User: A tryptophan on a strand of the RacP protein stands out in a site crowded with arginines. I have a 91-residue minibinder aimed at that site.

Target: MPRAKSRRRKGRPRKKGDAARSHADRLRKVLFEAQGVGLELPQLIRACELTRSQVRSGLAMLRDQCAEKGWPPIVWLLDGGYRFSGDPDLLRTYEIGEIHEHLVEIRRLMTGTVAPHATLHPADKWVAYLVTQLAAVESTLDLLVSSKTS

Starting binder: MIDKEKLEKVLKEFFELAKKSGEFPKESENAIDRLAGDALFYLEDNGILSEDKLIEDYIDKAADVLDEGGILLDDYEILFKKIIKFVLENQ

Backbone model:
Amino acid sequence: MPRAKSRRRKGRPRKKGDAARSHADRLRKVLFEAQGVGLELPQLIRACELTRSQVRSGLAMLRDQCAEKGWPPIVWLLDGGYRFSGDPDLLRTYEIGEIHEHLVEIRRLMTGTVAPHATLHPADKWVAYLVTQLAAVESTLDLLVSSKTS
Amino acid sequence: MIDKEKLEKVLKEFFELAKKSGEFPKESENAIDRLAGDALFYLEDNGILSEDKLIEDYIDKAADVLDEGGILLDDYEILFKKIIKFVLENQ
């Protein structure tokens, strides 16, 4: 399992500063001007004149603004890119894709750390509890990803 | 300088492990970033890449290269070649 130091690569602190607001503002204008046409990440990088990291930070800020202000959320779709959307089918598609990422991370934790922990310390009540709880979370996410509600 | 043959061997091992585990990044917004990070950290863990501070900046640049042309899905051969080229060019 090739994920030993992976938490650092994903765990960039969320930034709430003036820079993130400036990036979010550029993204909002570009996405609004696209009039519902999805834009891929390289297109956003070019159109906003931002780096990949700045676009990621700006998207996070912009999503927070959407939630706060009641705007249609930003979705990302495979072969469709980024766009504002209130369409329930597009929202669902994006949400399921993101849930799938979390399912993968839960499985990695279960296999890579929790299972070895339980083997090394069979009487450890914490890890026995954790195995039970993570299995329940994994089962719930698996049902969602399987699209049984569609 | 980085030994090309060792790099290729280790990176091929990474892709084989990812395929076998079924945990290879899929159709999510961050899939390319995740793939780039997983691959580069695997290379670091196996002695190919040595600097941990530069790894995070390196990951963003690798992800930009991997995103060129919009290839995300099971183009494992293309992804392998792009990462090899990137590592050798940016050591």
């Amino acid at each position: 399992m090739p994920r030993a130091k992976s938490r650092r690569r994903k765990g960039r602190p969320r930034k709430k500063g003036d820079a993130a607001r400036s990036h979010a503002d550029r993204l909002r204008k570009v996405l609004f001007e696209a009039q519902g046409v999805g834009l891929e990440l390289p297109q956003l990088i070019r159109a906003c004149e931002l780096t990949r990291s700045q676009v990621r930070s700006g998207l996070a800020m912009l999503r927070d603004q959407c939630a706060e202000k009641g705007w249609p959320p930003i979705v990302w779709l495979l072969d469709g890119g980024y766009r504002f959307s209130g369409d329930p089918d597009l929202l669902r598609t994006y949400e399921i894709g993101e849930i799938h990422e979390h399912l993968v991370e839960i499985r990695r934790l279960m296999t890579g750390t929790v299972a070895p922990h339980a083997t090394l310390h069979p009487a450890d009540k914490w890890v026995a509890y954790l195995v039970t709880q993570l299995a329940a979370v994994e089962s719930t996410l698996d049902l969602l990803v399987s699209s049984k509600t569609s | 300088m980085i030994d090309k043959e060792k790099l290729e061997k280790v990176l091929k091992e990474f892709f084989e492990l990812a395929k076998k585990s079924g945990e290879f990044p899929k159709e999510s917004e961050n899939a390319i970033d995740r793939l780039a990070g997983d691959a580069l950290f695997y290379l670091e863990d196996n002695g190919i890449l040595s600097e941990d501070k530069l790894i995070e900046d390196y990951i963003d640049k690798a992800a930009d290269v991997l995103d060129e042309g919009g290839i995300l899905l099971d183009d494992y051969e293309i992804l392998f070649k792009k990462i090899i080229k990137f590592v050798l060019e940016n050591q």

Model: The structures and binding effects I describe all come from computation, and none from measurement.

User: Would the binder replacements I59L, D60P and L72F be a gain or a loss for binding?

Model: A large predicted loss. In the binder's third helix, D60 forms a salt bridge with target R12, while I59, like loop residue L72, has no steady target contact. The variant cannot be placed reliably on the target. Proline removes the charge and may distort the helix, though its effect is not isolated.

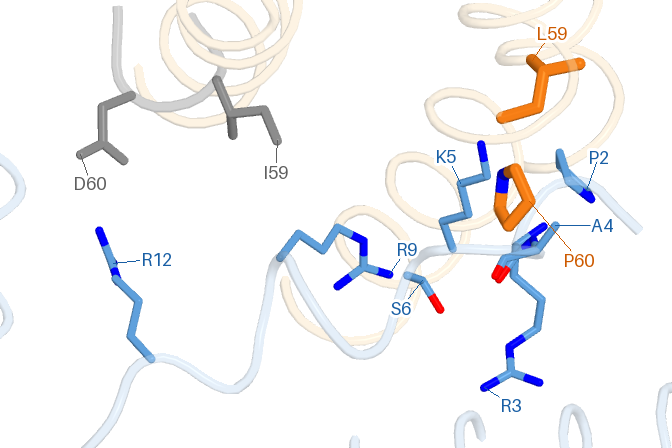
D60P and I59L overlaid on the earlier pose near target R9 and R12, with old side chains gray, new ones orange and target residues blue. In every panel, a dashed line is a polar contact in that particular model; the description keeps to bonds found in a majority of the models.

User: What's the likely effect of E29Y, D33E and A63Y?

Model: Likely a large loss in binding. Binder loop residue E29 forms salt bridges with target R56 and R63, rests against W76 and hydrogen-bonds to Y82 and Y94. Binder D33 pairs with target R52 and R56, and binder A63 touches that same R52. No dependable pose emerges afterward, plausibly because tyrosine cannot reproduce the glutamate's charged network.

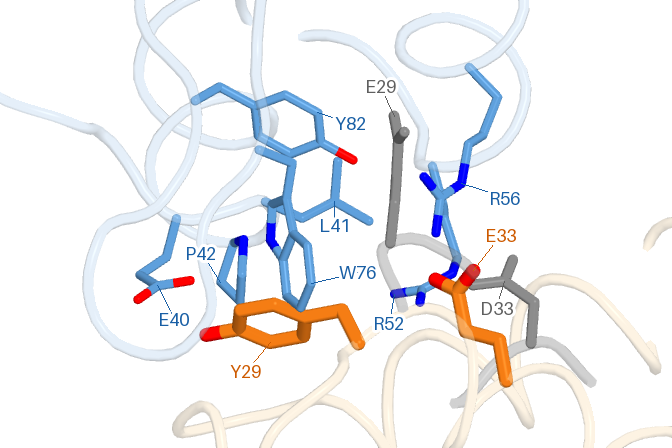
E29Y and D33E overlaid on the earlier pose beside target R52, R56, W76 and Y82.

User: After S28Y, D38E and E56Y, how well does this binder bind?

Model: Probably far less well than before. Binder S28 hydrogen-bonds to target E101, binder D38 pairs with target R9 and R108, and binder E56 has no lasting partner. The new contacts are uncertain, but tyrosine may be too bulky for the serine's place.

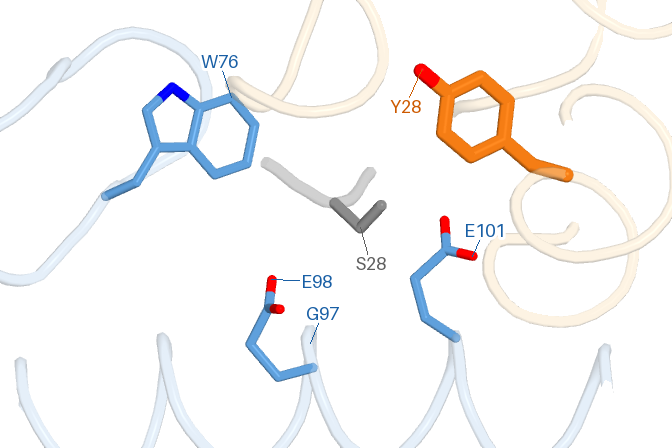
S28Y overlaid on the earlier pose among target W76, G97, E98 and E101.

User: Would E27I with D33Q be a gain or a loss?

Model: A predicted loss. Binder E27 only grazes target W76, L78 and G97, whereas neutral glutamine at binder position 33 cannot keep the salt bridges to target R52 and R56. That seems the likelier cause, although the variant has no trustworthy pose.

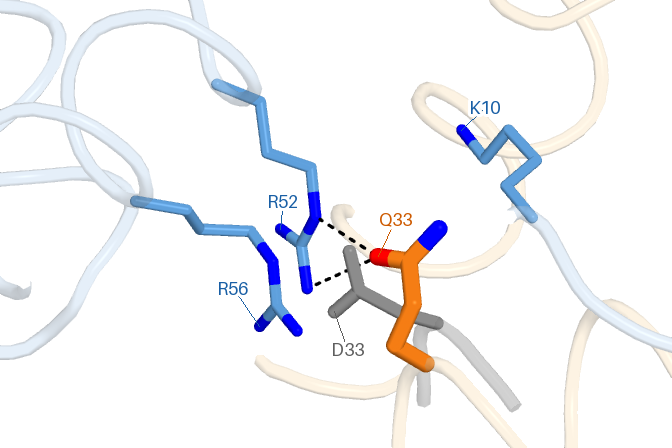
D33Q with target K10, R52 and R56.

User: What's the likely effect of F14V and R34M?

Model: Likely a large loss. R34, in the binder's second helix, pairs with target E101 and E105 but also sits near the like charges of R9 and R108. Binder F14 makes no steady target contact, so shrinking it might disturb the fold instead. The variant's placement is unresolved, and either replacement could be responsible.

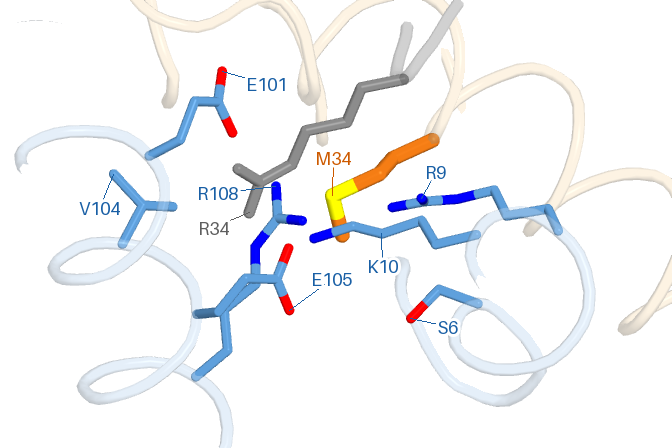
R34M overlaid on the earlier pose near target R9, E101, E105 and R108.

User: After F24Y and R34N, how well does it bind?

Model: Probably better than before, so this replaces the starting binder as the best design so far. Binder loop position 24, previously without a steady partner, now brushes target R108. Binder N34 gives up the salt bridges and only skims target E101. The pose shifts, bringing binder F41 against target R7. Less charge repulsion may help, but the previous step also removes that arginine, so its removal is no guarantee.

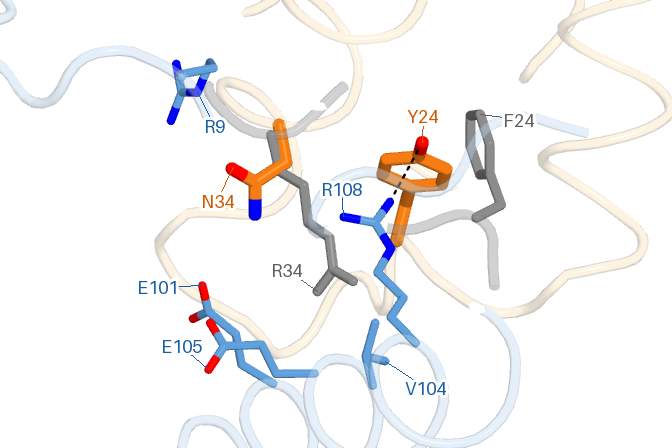
R34N and F24Y with target R9, E101, E105 and R108.

User: On that design, would P25R, N30D and N34S be a gain or a loss?

Model: A large predicted loss. Binder P25 lies against target H100 and V104, binder N30 hydrogen-bonds to target R56 and E101, and binder N34 makes little contact. No convincing complex remains. Aspartate may repel target E101, and losing proline may loosen the binder's loop.

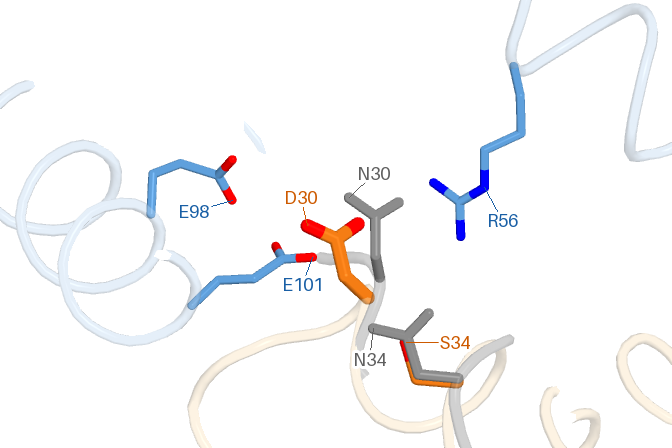
N30D and N34S overlaid on the earlier pose near target R56, E98 and E101.

User: What's the likely effect of G37D alone?

Model: Likely a large loss. This glycine in the binder's second helix has no steady target contact, and the variant's pose is uncertain, so contacts don't explain the result. There may be no room for a larger, charged residue.

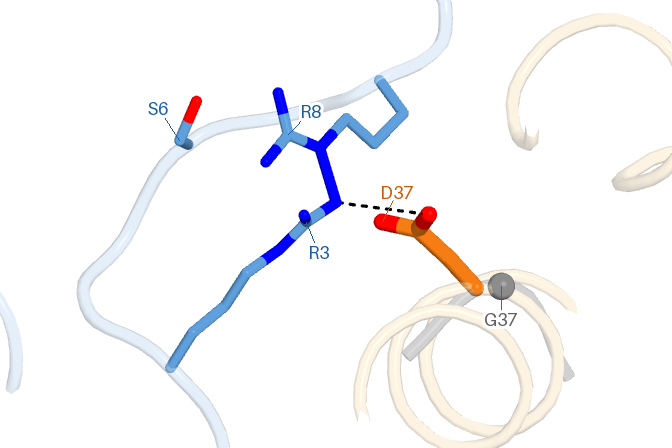
G37D with target R3, S6 and R8.

User: After E27D and N30Q, how well does it bind?

Model: Probably far less well. Binder E27 lightly touches target W76, G97 and H100, while binder N30 links target R56 and E101. The longer glutamine may misalign those hydrogen bonds, though there is no reliable pose to confirm it.

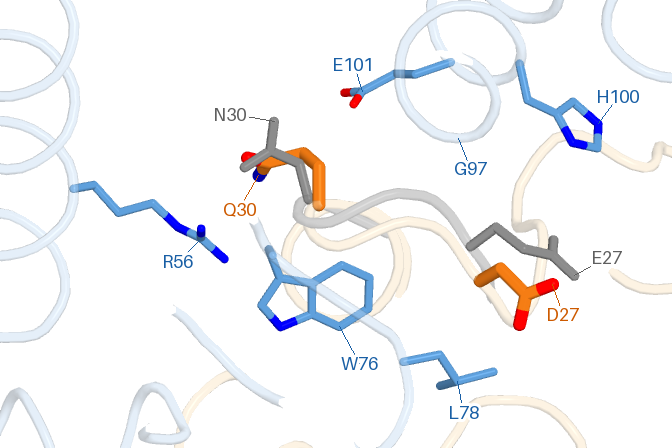
N30Q and E27D overlaid on the earlier pose near target R56, H100 and E101.

User: Would E27D with N30W be a gain or a loss?

Model: A predicted gain, and both carry forward. Binder D27 settles against target G97, hydrogen-bonds to H100 and forms a salt bridge with K148. Binder W30 trades the asparagine's hydrogen bonds for packing against target L41, R56 and L59, while binder E29 and D33 lose their salt bridges to that arginine. The previous step also has E27D, so the difference between them lies at position 30, where tryptophan's broad ring may compensate as glutamine cannot.

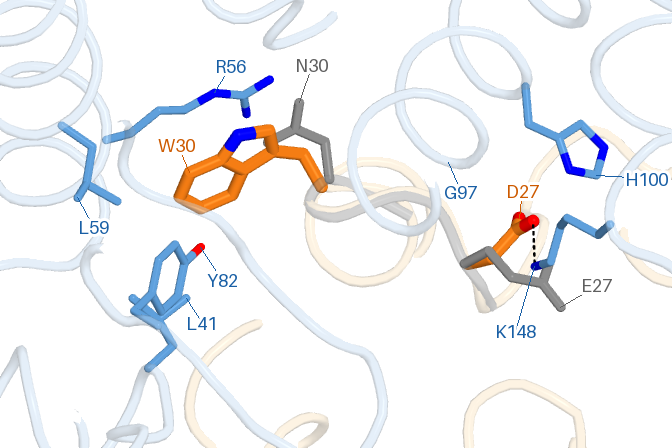
N30W and E27D with target L41, R56, L59, G97, H100 and K148.

User: What's the likely effect of P25S and K26F?

Model: Likely no real change, so neither is kept. Binder S25 hydrogen-bonds to target H100 in place of proline's packing on H100 and V104. Binder K26 leans on target L78, whereas phenylalanine only grazes L78 and W76. The pose shifts, restoring the salt bridges to target R56 but parting binder W30 from target L41. These trades may cancel.

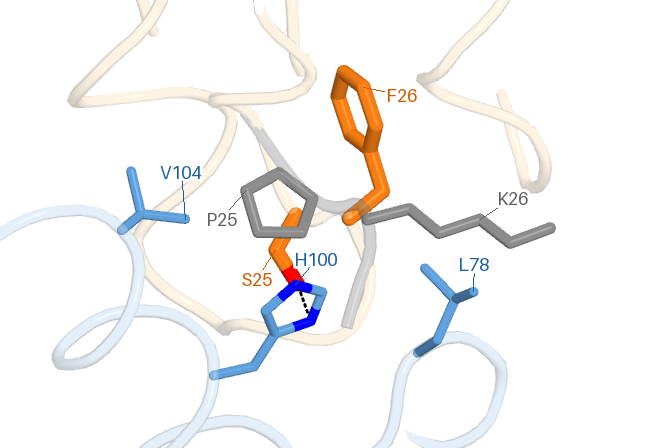
K26F and P25S with target L78, H100 and V104.

User: After E23D, W30N and D64N, how well does it bind?

Model: Probably better, making this the best design so far. Binder D23 keeps the glutamate's contacts with target V104 and R108 and adds M1. Binder N64 swaps a salt bridge to target R52 for a hydrogen bond and packing. Binder N30 again links target R56 and E101, and binder E29 and D33 regain their salt bridges to that arginine. The restored network may help, but no single replacement can take the credit.

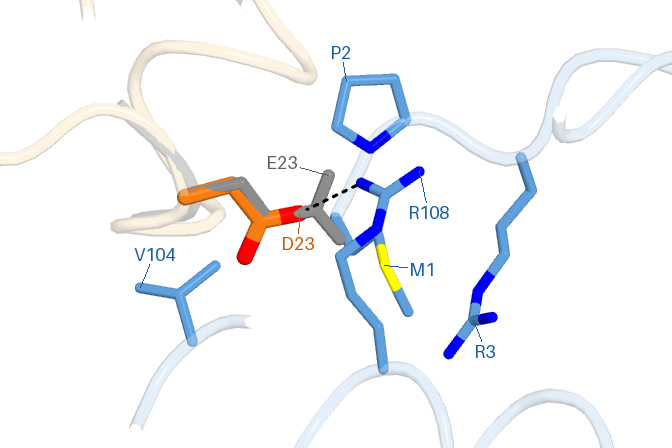
E23D with target M1, R3, V104 and R108.

User: Would S28A be a gain or a loss?

Model: A large predicted loss. Alanine lacks the hydroxyl with which binder S28 can hydrogen-bond to target E101, and the variant finds no well-defined pose. As the only replacement, it suggests that this small polar group anchors the loop.

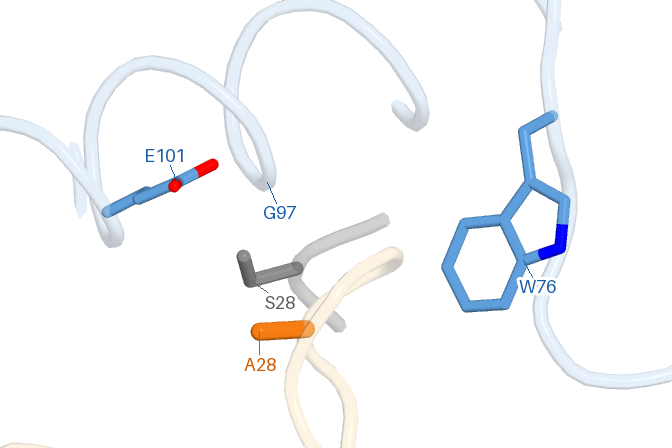
S28A overlaid on the earlier pose near target W76, G97 and E101.

User: What's the likely effect of L7A?

Model: Likely a gain in binding, and it is kept. Neither residue at this position in the binder's first helix steadily touches the target. Elsewhere, binder N64 and L72 stop packing against target R52 and L78, respectively. The contacts don't account for the gain.

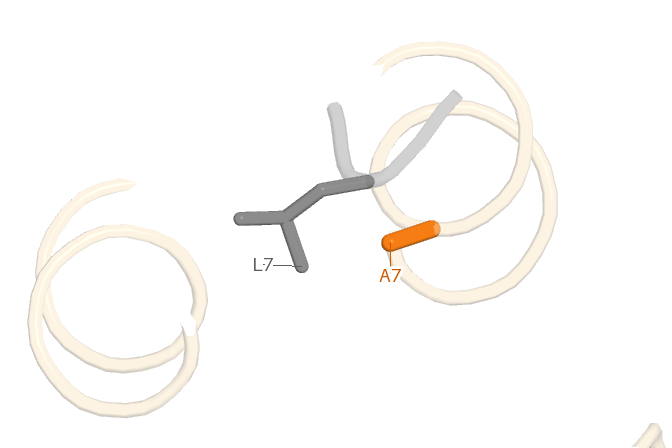
L7A, with no target residue near enough to draw.

User: After S28A, G37D and F41G, how well does it bind?

Model: Probably far less well. Binder A28 loses the hydrogen bond to target E101 and only skims that patch. Binder D37 newly brushes target S6, R7 and R8, and binder position 41 trades a faint touch on target R8 for one on A4. The pose shifts, and binder N30, D33 and D45 lose packing on target E101, R52 and K5, respectively. S28A and G37D are each unfavorable alone, so the part F41G plays is unclear.

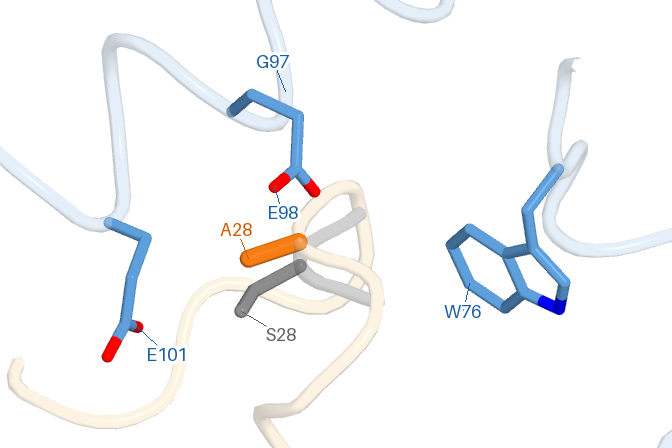
S28A with target W76, G97, E98 and E101.

User: Which design is best overall?

Model: The one carrying L7A, E23D, F24Y, E27D, R34N and D64N, which is predicted to bind far better than the start, with a confidently modelled interface.

Final binder: MIDKEKAEKVLKEFFELAKKSGDYPKDSENAIDNLAGDALFYLEDNGILSEDKLIEDYIDKAANVLDEGGILLDDYEILFKKIIKFVLENQ

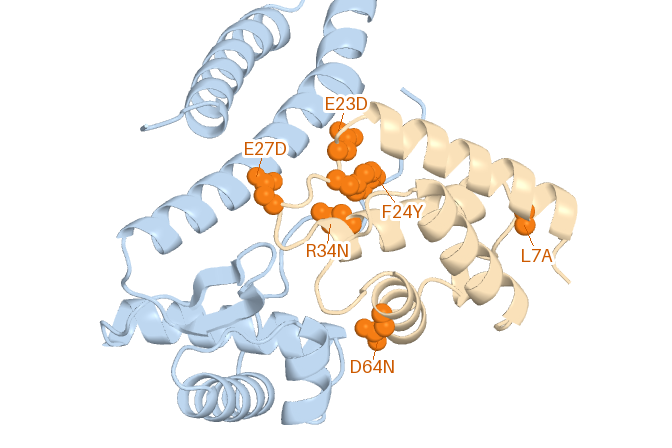
The final complex, with the target pale blue, the binder pale orange and side chains that differ from the start as orange spheres.

User: What does this target want from a binder?

Model: The predictions favor acidic side chains facing its arginines. Binder E29 meets target R56 and R63, binder D33 meets target R52 and R56, and binder D67 joins in at R52. Binder D23 and D38 pair with target R108, and binder D23 and Y24 engage target R3.

They also favor a closely fitted binder loop, with aspartate at 27 for target H100 and, most clearly, serine at 28 for target E101. Binder position 30 can use asparagine's hydrogen bonds or tryptophan's packing, and neutral asparagine is compatible with positions 34 and 64.

They argue most directly against alanine at binder position 28 and aspartate at 37. Tyrosine at 28 or 29, glutamine at 30 or 33, aspartate at 30 and proline in the third helix also look worth avoiding, though each appears only alongside other replacements.